# Substitutions at the binding face of a small helical binder

The target is a DUF4878 domain-containing protein from a Gammaproteobacteria bacterium.

Target sequence: MKKTITLLMILVVSGLAYASNNPSDIIFNYYDALNIGDYKKAYSYLSQERKSVIKENEYVSFHEKAPYKEVYDQFIKYELIKEAILEDTAILELKTKIPAQSIILPIFYSASYMETDTPAGKEELSKFVKKRLKEIGKDVPILYVYGDIVVNMVKENGEWKLAKNKDPQ

Starting binder sequence: MKVKVSVEYEDEEFAALVLKIDIGEDLSEEDRKKALELLEKYEKSKDPEEREKLLDQIAVVVYTPPFRRFANRRLKY

Co-folded model of the target and the binder:
Amino acid sequence: MKKTITLLMILVVSGLAYASNNPSDIIFNYYDALNIGDYKKAYSYLSQERKSVIKENEYVSFHEKAPYKEVYDQFIKYELIKEAILEDTAILELKTKIPAQSIILPIFYSASYMETDTPAGKEELSKFVKKRLKEIGKDVPILYVYGDIVVNMVKENGEWKLAKNKDPQ
Amino acid sequence: MKVKVSVEYEDEEFAALVLKIDIGEDLSEEDRKKALELLEKYEKSKDPEEREKLLDQIAVVVYTPPFRRFANRRLKY
């Protein structure tokens, strides 16, 4: 009974990553993969058109460049605003929220002495940043910046994938 | 990519200070000039609704370029 429940929870989590019928579930799985540094998993959510532009190893390398990325990404919040599905295409509007640059970047710069290329180092950096944000927040409110981002998605072989965004202009 | 930027704050004076600090070297000359012009209008205004609109306008100028770069990096590849 207890082991069966554990297996079900593991399968449910894994199933949500691969078996979702909703574009919004896939976009949040994509961002979760980016946030924890699982760039191979993130790549698997890209449409064939996007994969034709960049190989998996190049995609992984592109995302691994910033030493603070996995910790910084934990402070990014996403909220689904709208989801419009038409057959095998979808358009999602997401509200993305982060602390203002003058609040967050100095904290990361003050931590530049930390070694962050190990899991332990990344955890230490995360604790340091969270502690500093709490300390600042005690005295003054933290200013947040947010933006609405449009994401295009396409269904391929029964699975929703992140389509190429044509227009950041 | 369409980017619509705004700010969330509880303290107007603190928000204005943070926005002023974030008018920095990362902005183009044109964007910096625009942000400073809006900031001057904000500092002279006594109308609470106008002040709120001006803060939003400053935020759009200051934060749209860096937010667009961040969003492109996460969505383009």

Every structure and every outcome below comes from computation, not from an experiment, and any of them could be mistaken.

## Step 1: L75Y/Y77F

Against the parent, the best design so far, L75Y/Y77F likely loses on binding. Both residues lie at the binder's C-terminal end. In the parent, L75 rests against the target's Y31 and V151, and its backbone hydrogen-bonds to the target's R50. Y77 nestles among the target's I54, Y59 and F62. The model gives no reliable placement for either new side chain, so the contacts cannot explain the result or divide the blame. The parent stays.

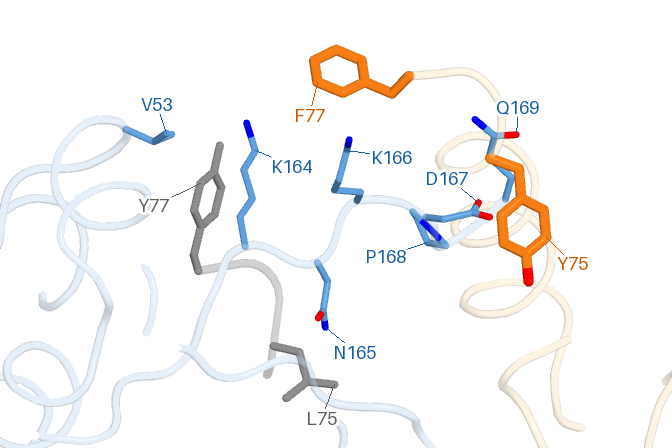
L75Y/Y77F laid onto the parent's pose, old side chains in gray and new ones in orange, with the target's V53, N165, P168 and Q169 among the residues in blue. Only one of the repeated predictions is pictured each time, with dashes for its possible hydrogen bonds; a bond that most other predictions lack is treated as absent in the text.

## Step 2: L75I

Per the model, L75I probably lowers affinity for the target. This substitution tests position 75 alone, near the end of helix 3, where L75 touches the target's Y31 and V151. Isoleucine is as greasy as leucine and the same size, differing only in where it branches. Its placement is again uncertain, so the contacts offer no explanation. L75 remains.

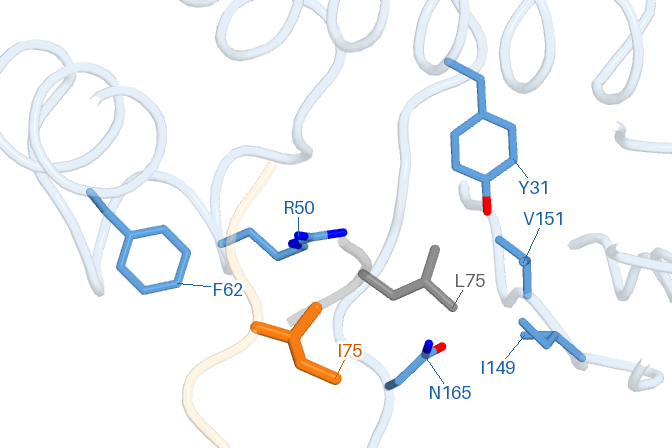
L75I laid onto the parent's pose, near the target's Y31, R50 and V151.

## Step 3: M1Y/R73V

Affinity class for M1Y/R73V: compromised, by the model's estimate. M1 opens the binder's N-terminal strand-like loop, touching the target's I149 and P168 and pairing backbone to backbone with D167. R73, on helix 3, lies against the target's F62. Neither replacement has a trustworthy pose. Valine is shorter than arginine and uncharged, which may cost something beside F62, but the two changes are not separated. Neither is kept.

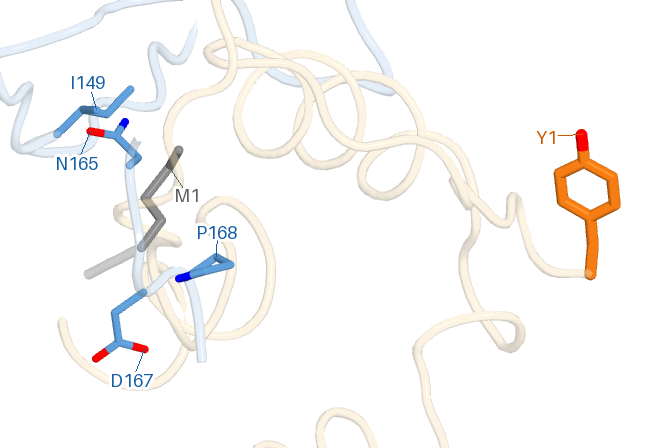
M1Y laid onto the parent's pose, with the target's I149, D167 and P168.

## Step 4: E8K/L75D

Should E8K/L75D be adopted, the target is predicted to be held much more tightly. The contacts alone would not suggest it. E8 gives up a salt bridge with the target's K97 and a backbone pairing with Y144, and K8 keeps only its contact with Y146. D75 leaves Y31 and V151 behind and just grazes the target's R50 and N165.

One plausible inference is that an acidic side chain suits the neighborhood of the positively charged R50. How much each substitution contributes is unknown. Both are carried forward, so the parent now has K8 and D75.

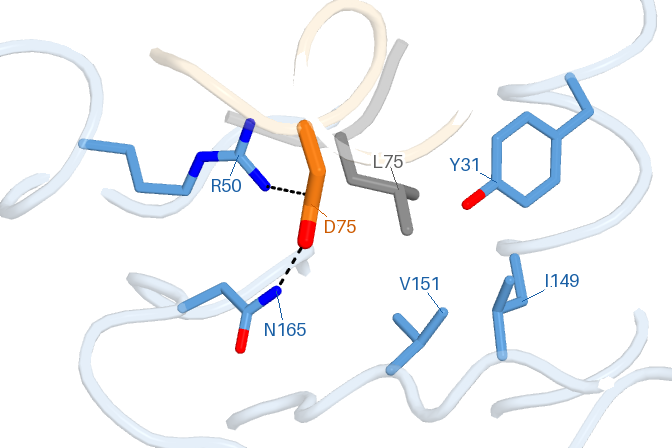
L75D, with the target's Y31, R50, V151 and N165.

## Step 5: Y63S/F67Q

Adding Y63S/F67Q to the binder should make binding much weaker, according to the prediction. Both residues face the target from helix 3. Y63 covers the target's A100 and V145, while F67 sits against T96, I98, G147 and I149. S63 still meets A100 and its side chain gains a hydrogen bond to the backbone of Q101. Q67 hydrogen-bonds to T96 and touches I98 and V145.

The whole pose shifts, and the N-terminal segment loses contacts with V145 and Y146. Probably two new polar contacts do not repay the loss of two aromatic rings from a largely greasy surface. The parent keeps Y63 and F67.

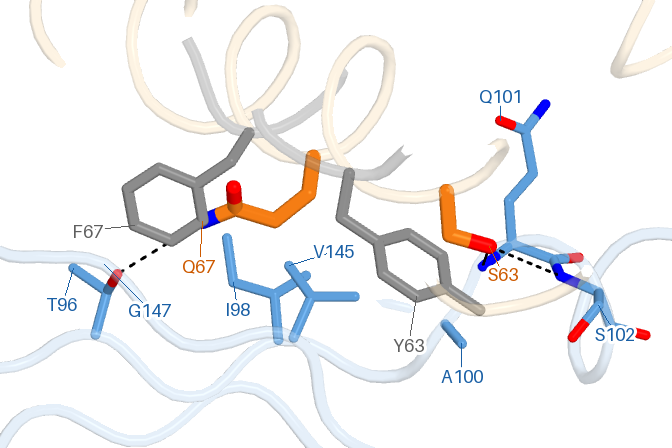
Y63S/F67Q, with the target's T96, I98, A100, Q101 and V145.

## Step 6: K76I

With K76I, the association of this binder with the target seems to deteriorate badly, in the model's view. K76 is near the end of helix 3, where its long side chain lies along the target's F62. Isoleucine is greasy, which might look like a fair match for a phenylalanine, but it is shorter and has no charge. The model cannot place it with confidence, so the cause stays open. K76 is retained.

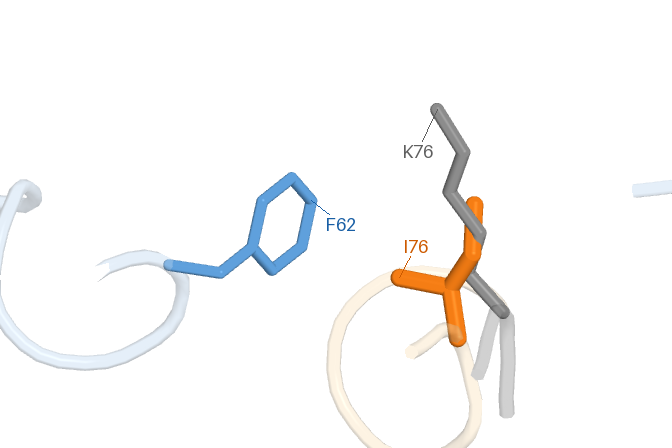
K76I, beside the target's F62.

## Step 7: V7L/K8R

Against the parent, V7L/K8R likely loses on binding. Both substitutions are conservative and sit in the N-terminal segment. V7 touches the target's V145, and L7 reaches L143 as well. K8 and R8 both lie against Y146. Nothing visible is lost, so the contacts do not explain the predicted drop, and the pair cannot be split. V7 and K8 stay.

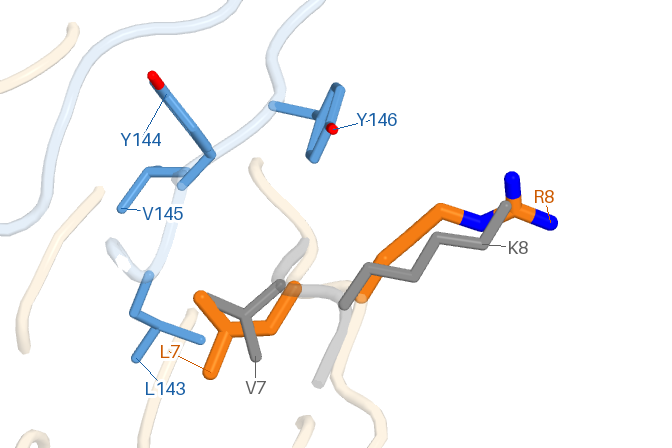
V7L/K8R, with the target's L143, V145 and Y146.

## Step 8: E52K

Per the model, E52K probably boosts affinity for the target. Position 52 is on helix 3 but has no steady contact with the target, either as glutamate or as lysine. The differences appear elsewhere: the binder's V3 now meets the target's G147 and D148, and V5 meets Y146. Whether the charge reversal causes those shifts is not something the contacts can settle. K52 joins the parent.

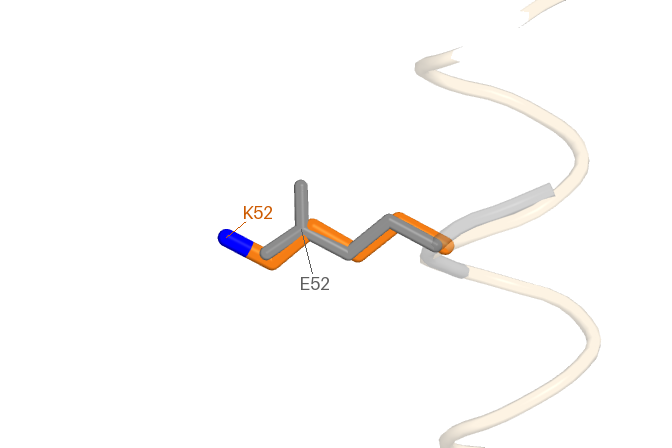
E52K, with no target residue close enough to be drawn.

## Step 9: A15S/D22T

Affinity class for A15S/D22T: strongly compromised, as predicted. Both positions are on helix 1. A15 only brushes the target's L143, and S15 makes no steady contact. D22 matters more visibly: it hydrogen-bonds to both the side chain and the backbone of the target's S102, whereas T22 merely skims L105.

Losing the charged, hydrogen-bonding carboxylate is a likely reason, though A15S comes along with it. The parent keeps A15 and D22.

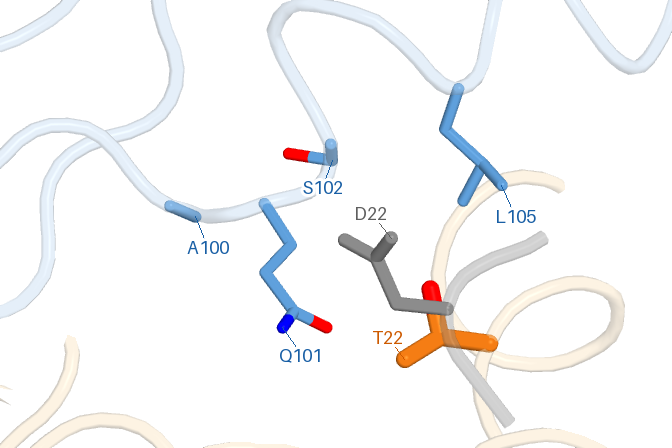
D22T, with the target's Q101, S102 and L105.

## Step 10: K2R/E25A

Should K2R/E25A be adopted, the model expects the target to be held more tightly. K2, in the N-terminal segment, hardly reaches the target's Q169. R2 settles against Q169 and its side chain hydrogen-bonds to that residue's backbone. E25, in a loop, gives up its contact with the target's L105, and A25 lightly touches Q101.

Arginine keeps the positive charge and offers more hydrogen-bonding capacity, which may help, but the effect of E25A is not isolated. Both substitutions enter the parent.

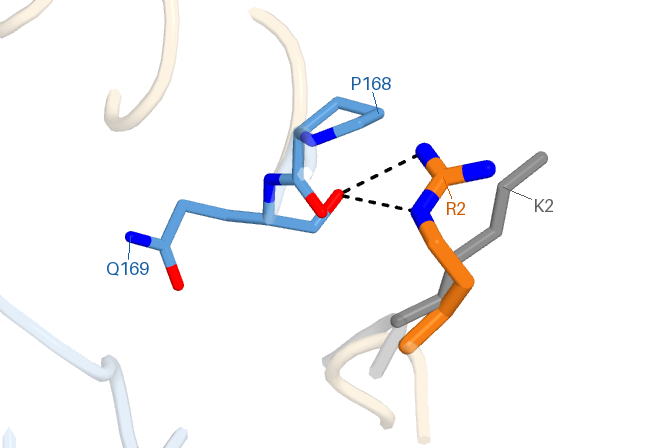
K2R, with the target's P168 and Q169.

## Step 11: S6F/N72V

Adding S6F/N72V to the binder should make binding weaker, the model suggests. S6 pairs backbone to backbone with the target's Y146. F6 keeps that bond and adds ring contact with the same tyrosine. On helix 3, N72 touches the target's P168 and Q169, and its side chain hydrogen-bonds to the backbone of Q169. V72 barely meets Q169.

Valine's side chain cannot form hydrogen bonds, so that loss may outweigh what F6 gains. S6 and N72 remain.

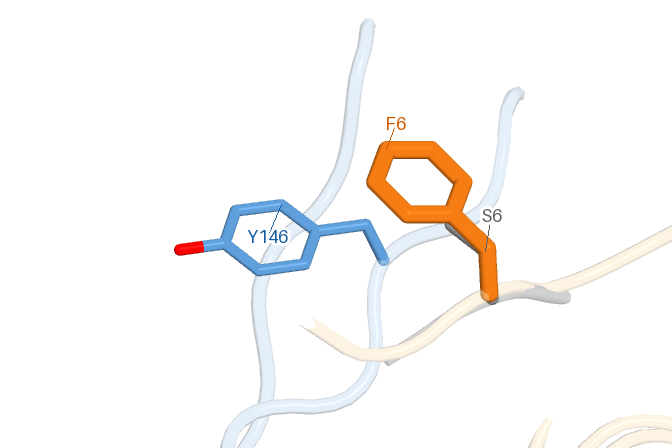
S6F, with the target's Y146.

## Step 12: S6Q/V18G

With S6Q/V18G, the association of this binder with the target seems to deteriorate sharply, again as a prediction. Q6 loses the backbone pairing with the target's Y146 and only grazes L143. V18, on helix 1, rests on L143, but G18 has no side chain to do so. The pose moves, and V3 and V7 lose contacts too. Less greasy cover over L143 is a reasonable inference, with the two substitutions' shares unknown. The parent is unchanged.

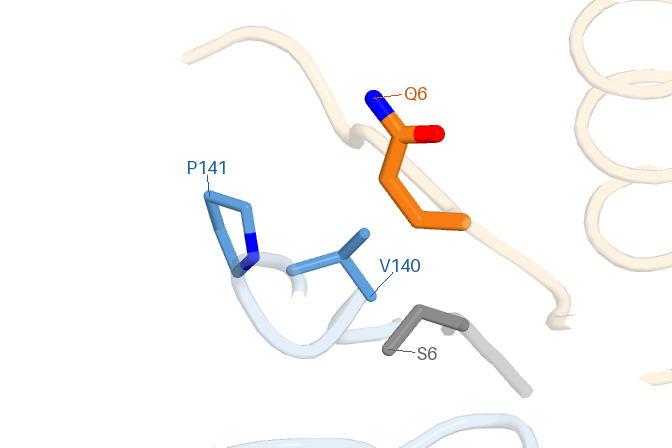
S6Q, with the old binder laid onto the new pose, near the target's V140 and P141.

## Step 13: F14Y/A71N

Against the parent, F14Y/A71N likely loses on binding. F14, on helix 1, sits on the target's P141 and L143. Y14 swaps L143 for V140 and its side chain hydrogen-bonds to the backbone of P141. On helix 3, A71 touches Q169, while N71 turns up against I149.

Nearby, N72 loses its packing against Q169, and R74 loses a backbone hydrogen bond to the target's Y30. Added polarity on both helices may be poorly repaid, but the blame cannot be assigned. F14 and A71 stay.

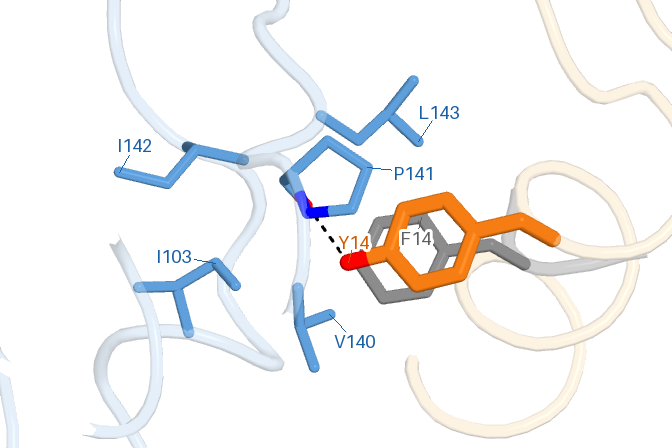
F14Y, with the target's V140, P141 and L143.

## Step 14: Y63L/Y77H

Per the model, Y63L/Y77H probably lowers affinity for the target by a wide margin. Y63 spans the target's A100, L143 and V145, but L63 holds only V145. Y77 fills a pocket lined by V53, I54, Y59 and F62, with its backbone bonded to R50. H77 keeps the backbone bond but, of those four, only I54.

Both replacements are smaller than tyrosine, and the lost contact area is a likely cause. Both tyrosines are kept.

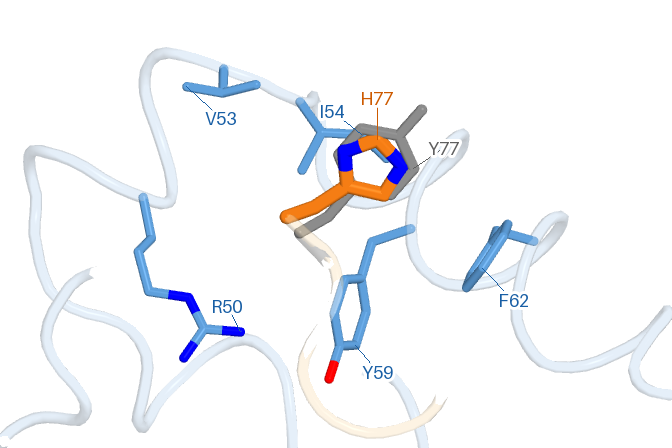
Y77H, with the target's R50, V53, I54, Y59 and F62.

## Step 15: D75F

Affinity class for D75F: severely compromised, by prediction. D75 hydrogen-bonds to the target's N165, and its backbone bonds to R50. F75 appears to make more contacts, reaching Y31, I149 and V151 with backbone bonds to both R50 and N165.

The contact list therefore points the wrong way. Losing the negative charge near R50 is one inference that fits, and V3 and V5 also lose contacts at the other end of the binder. D75 is retained.

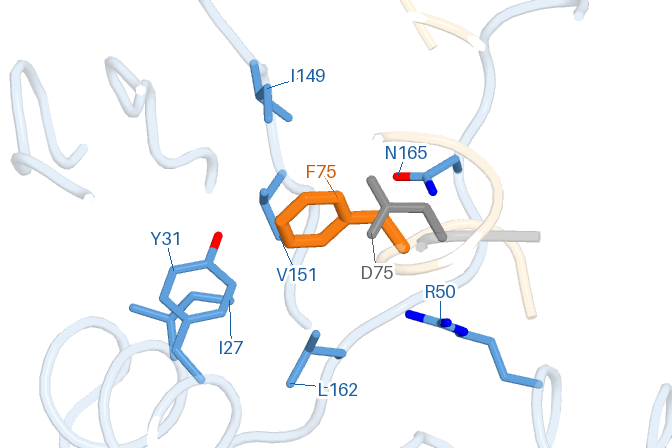
D75F, with the target's Y31, R50, I149, V151 and N165.

## Step 16: F70Y

Should F70Y be adopted, the target is expected to be held much more weakly. F70, on helix 3, presses against the target's I76 and I98. The substitution adds a single hydroxyl, yet Y70 leaves both isoleucines and lies against Y72 instead. A polar group probably sits poorly in so greasy a spot. F70 stays in the parent.

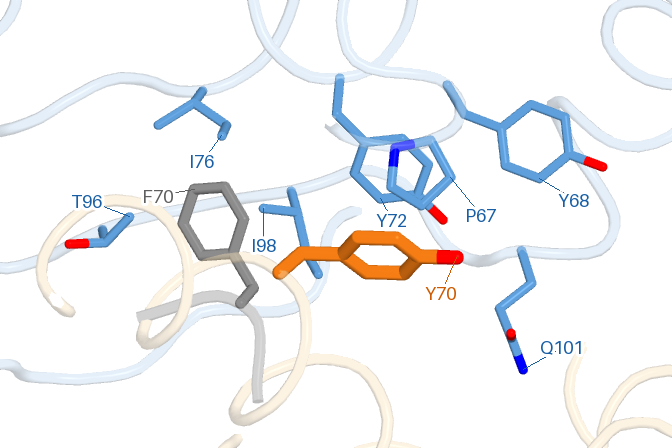
F70Y, with the target's Y72, I76 and I98.

## Step 17: S6E/D22Y

Adding S6E/D22Y to the binder should make binding far weaker, the model indicates. E6 loses the backbone pairing with the target's Y146 and just skims Y144 to Y146. Y22 still touches S102 and reaches P106, but both of D22's hydrogen bonds to S102 are gone. Those lost polar contacts are a likely factor, though neither substitution is tested alone. S6 and D22 stay.

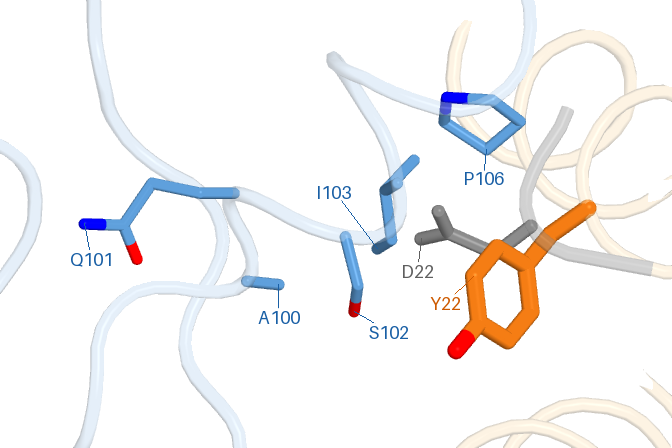
D22Y, with the target's S102, I103 and P106.

## The best design

The best design carries K2R, E8K, E25A, E52K and L75D, and is predicted to bind far better than the starting binder.

Final binder sequence: MRVKVSVKYEDEEFAALVLKIDIGADLSEEDRKKALELLEKYEKSKDPEERKKLLDQIAVVVYTPPFRRFANRRDKY

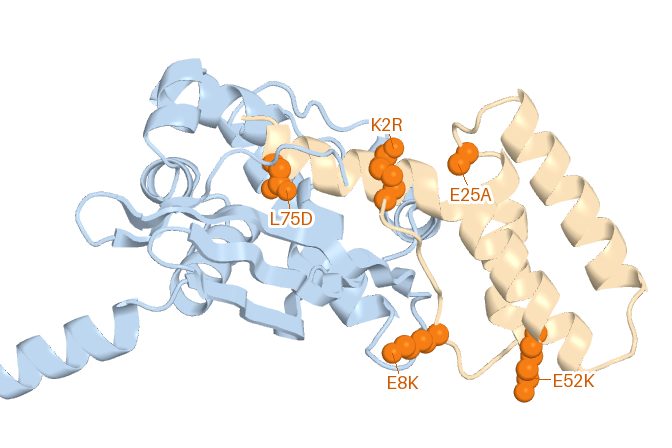
The whole final complex, target in pale blue and binder in pale orange, with the side chains that differ from the start shown as orange spheres.

## What this target wants from a binder

The predictions favor a greasy, largely aromatic face on helix 3. F70 gives the clearest case, since one added hydroxyl is costly there. Y63, F67 and Y77 point the same way, though they are only changed alongside other residues. On helix 1, F14 and V18 meet the target's P141 and L143, and their replacements also lose only in company.

Around that face, specific polar groups seem to matter. An acid is favored at 75, near the target's R50: leucine gives way to aspartate in a winning pair, while isoleucine and phenylalanine each lose alone. Aspartate also suits position 22, where threonine and tyrosine both lose the hydrogen bonds to S102. N72 and R2 both reach the backbone of Q169, and lysine is preferred to isoleucine at 76.

At position 6, keep the small serine, whose backbone pairs with Y146. Phenylalanine, glutamine and glutamate all appear in losing pairs. Above all, avoid judging a substitution by its number of contacts: D75F gains several and is still predicted to do far worse, while E52K touches nothing and is predicted to help.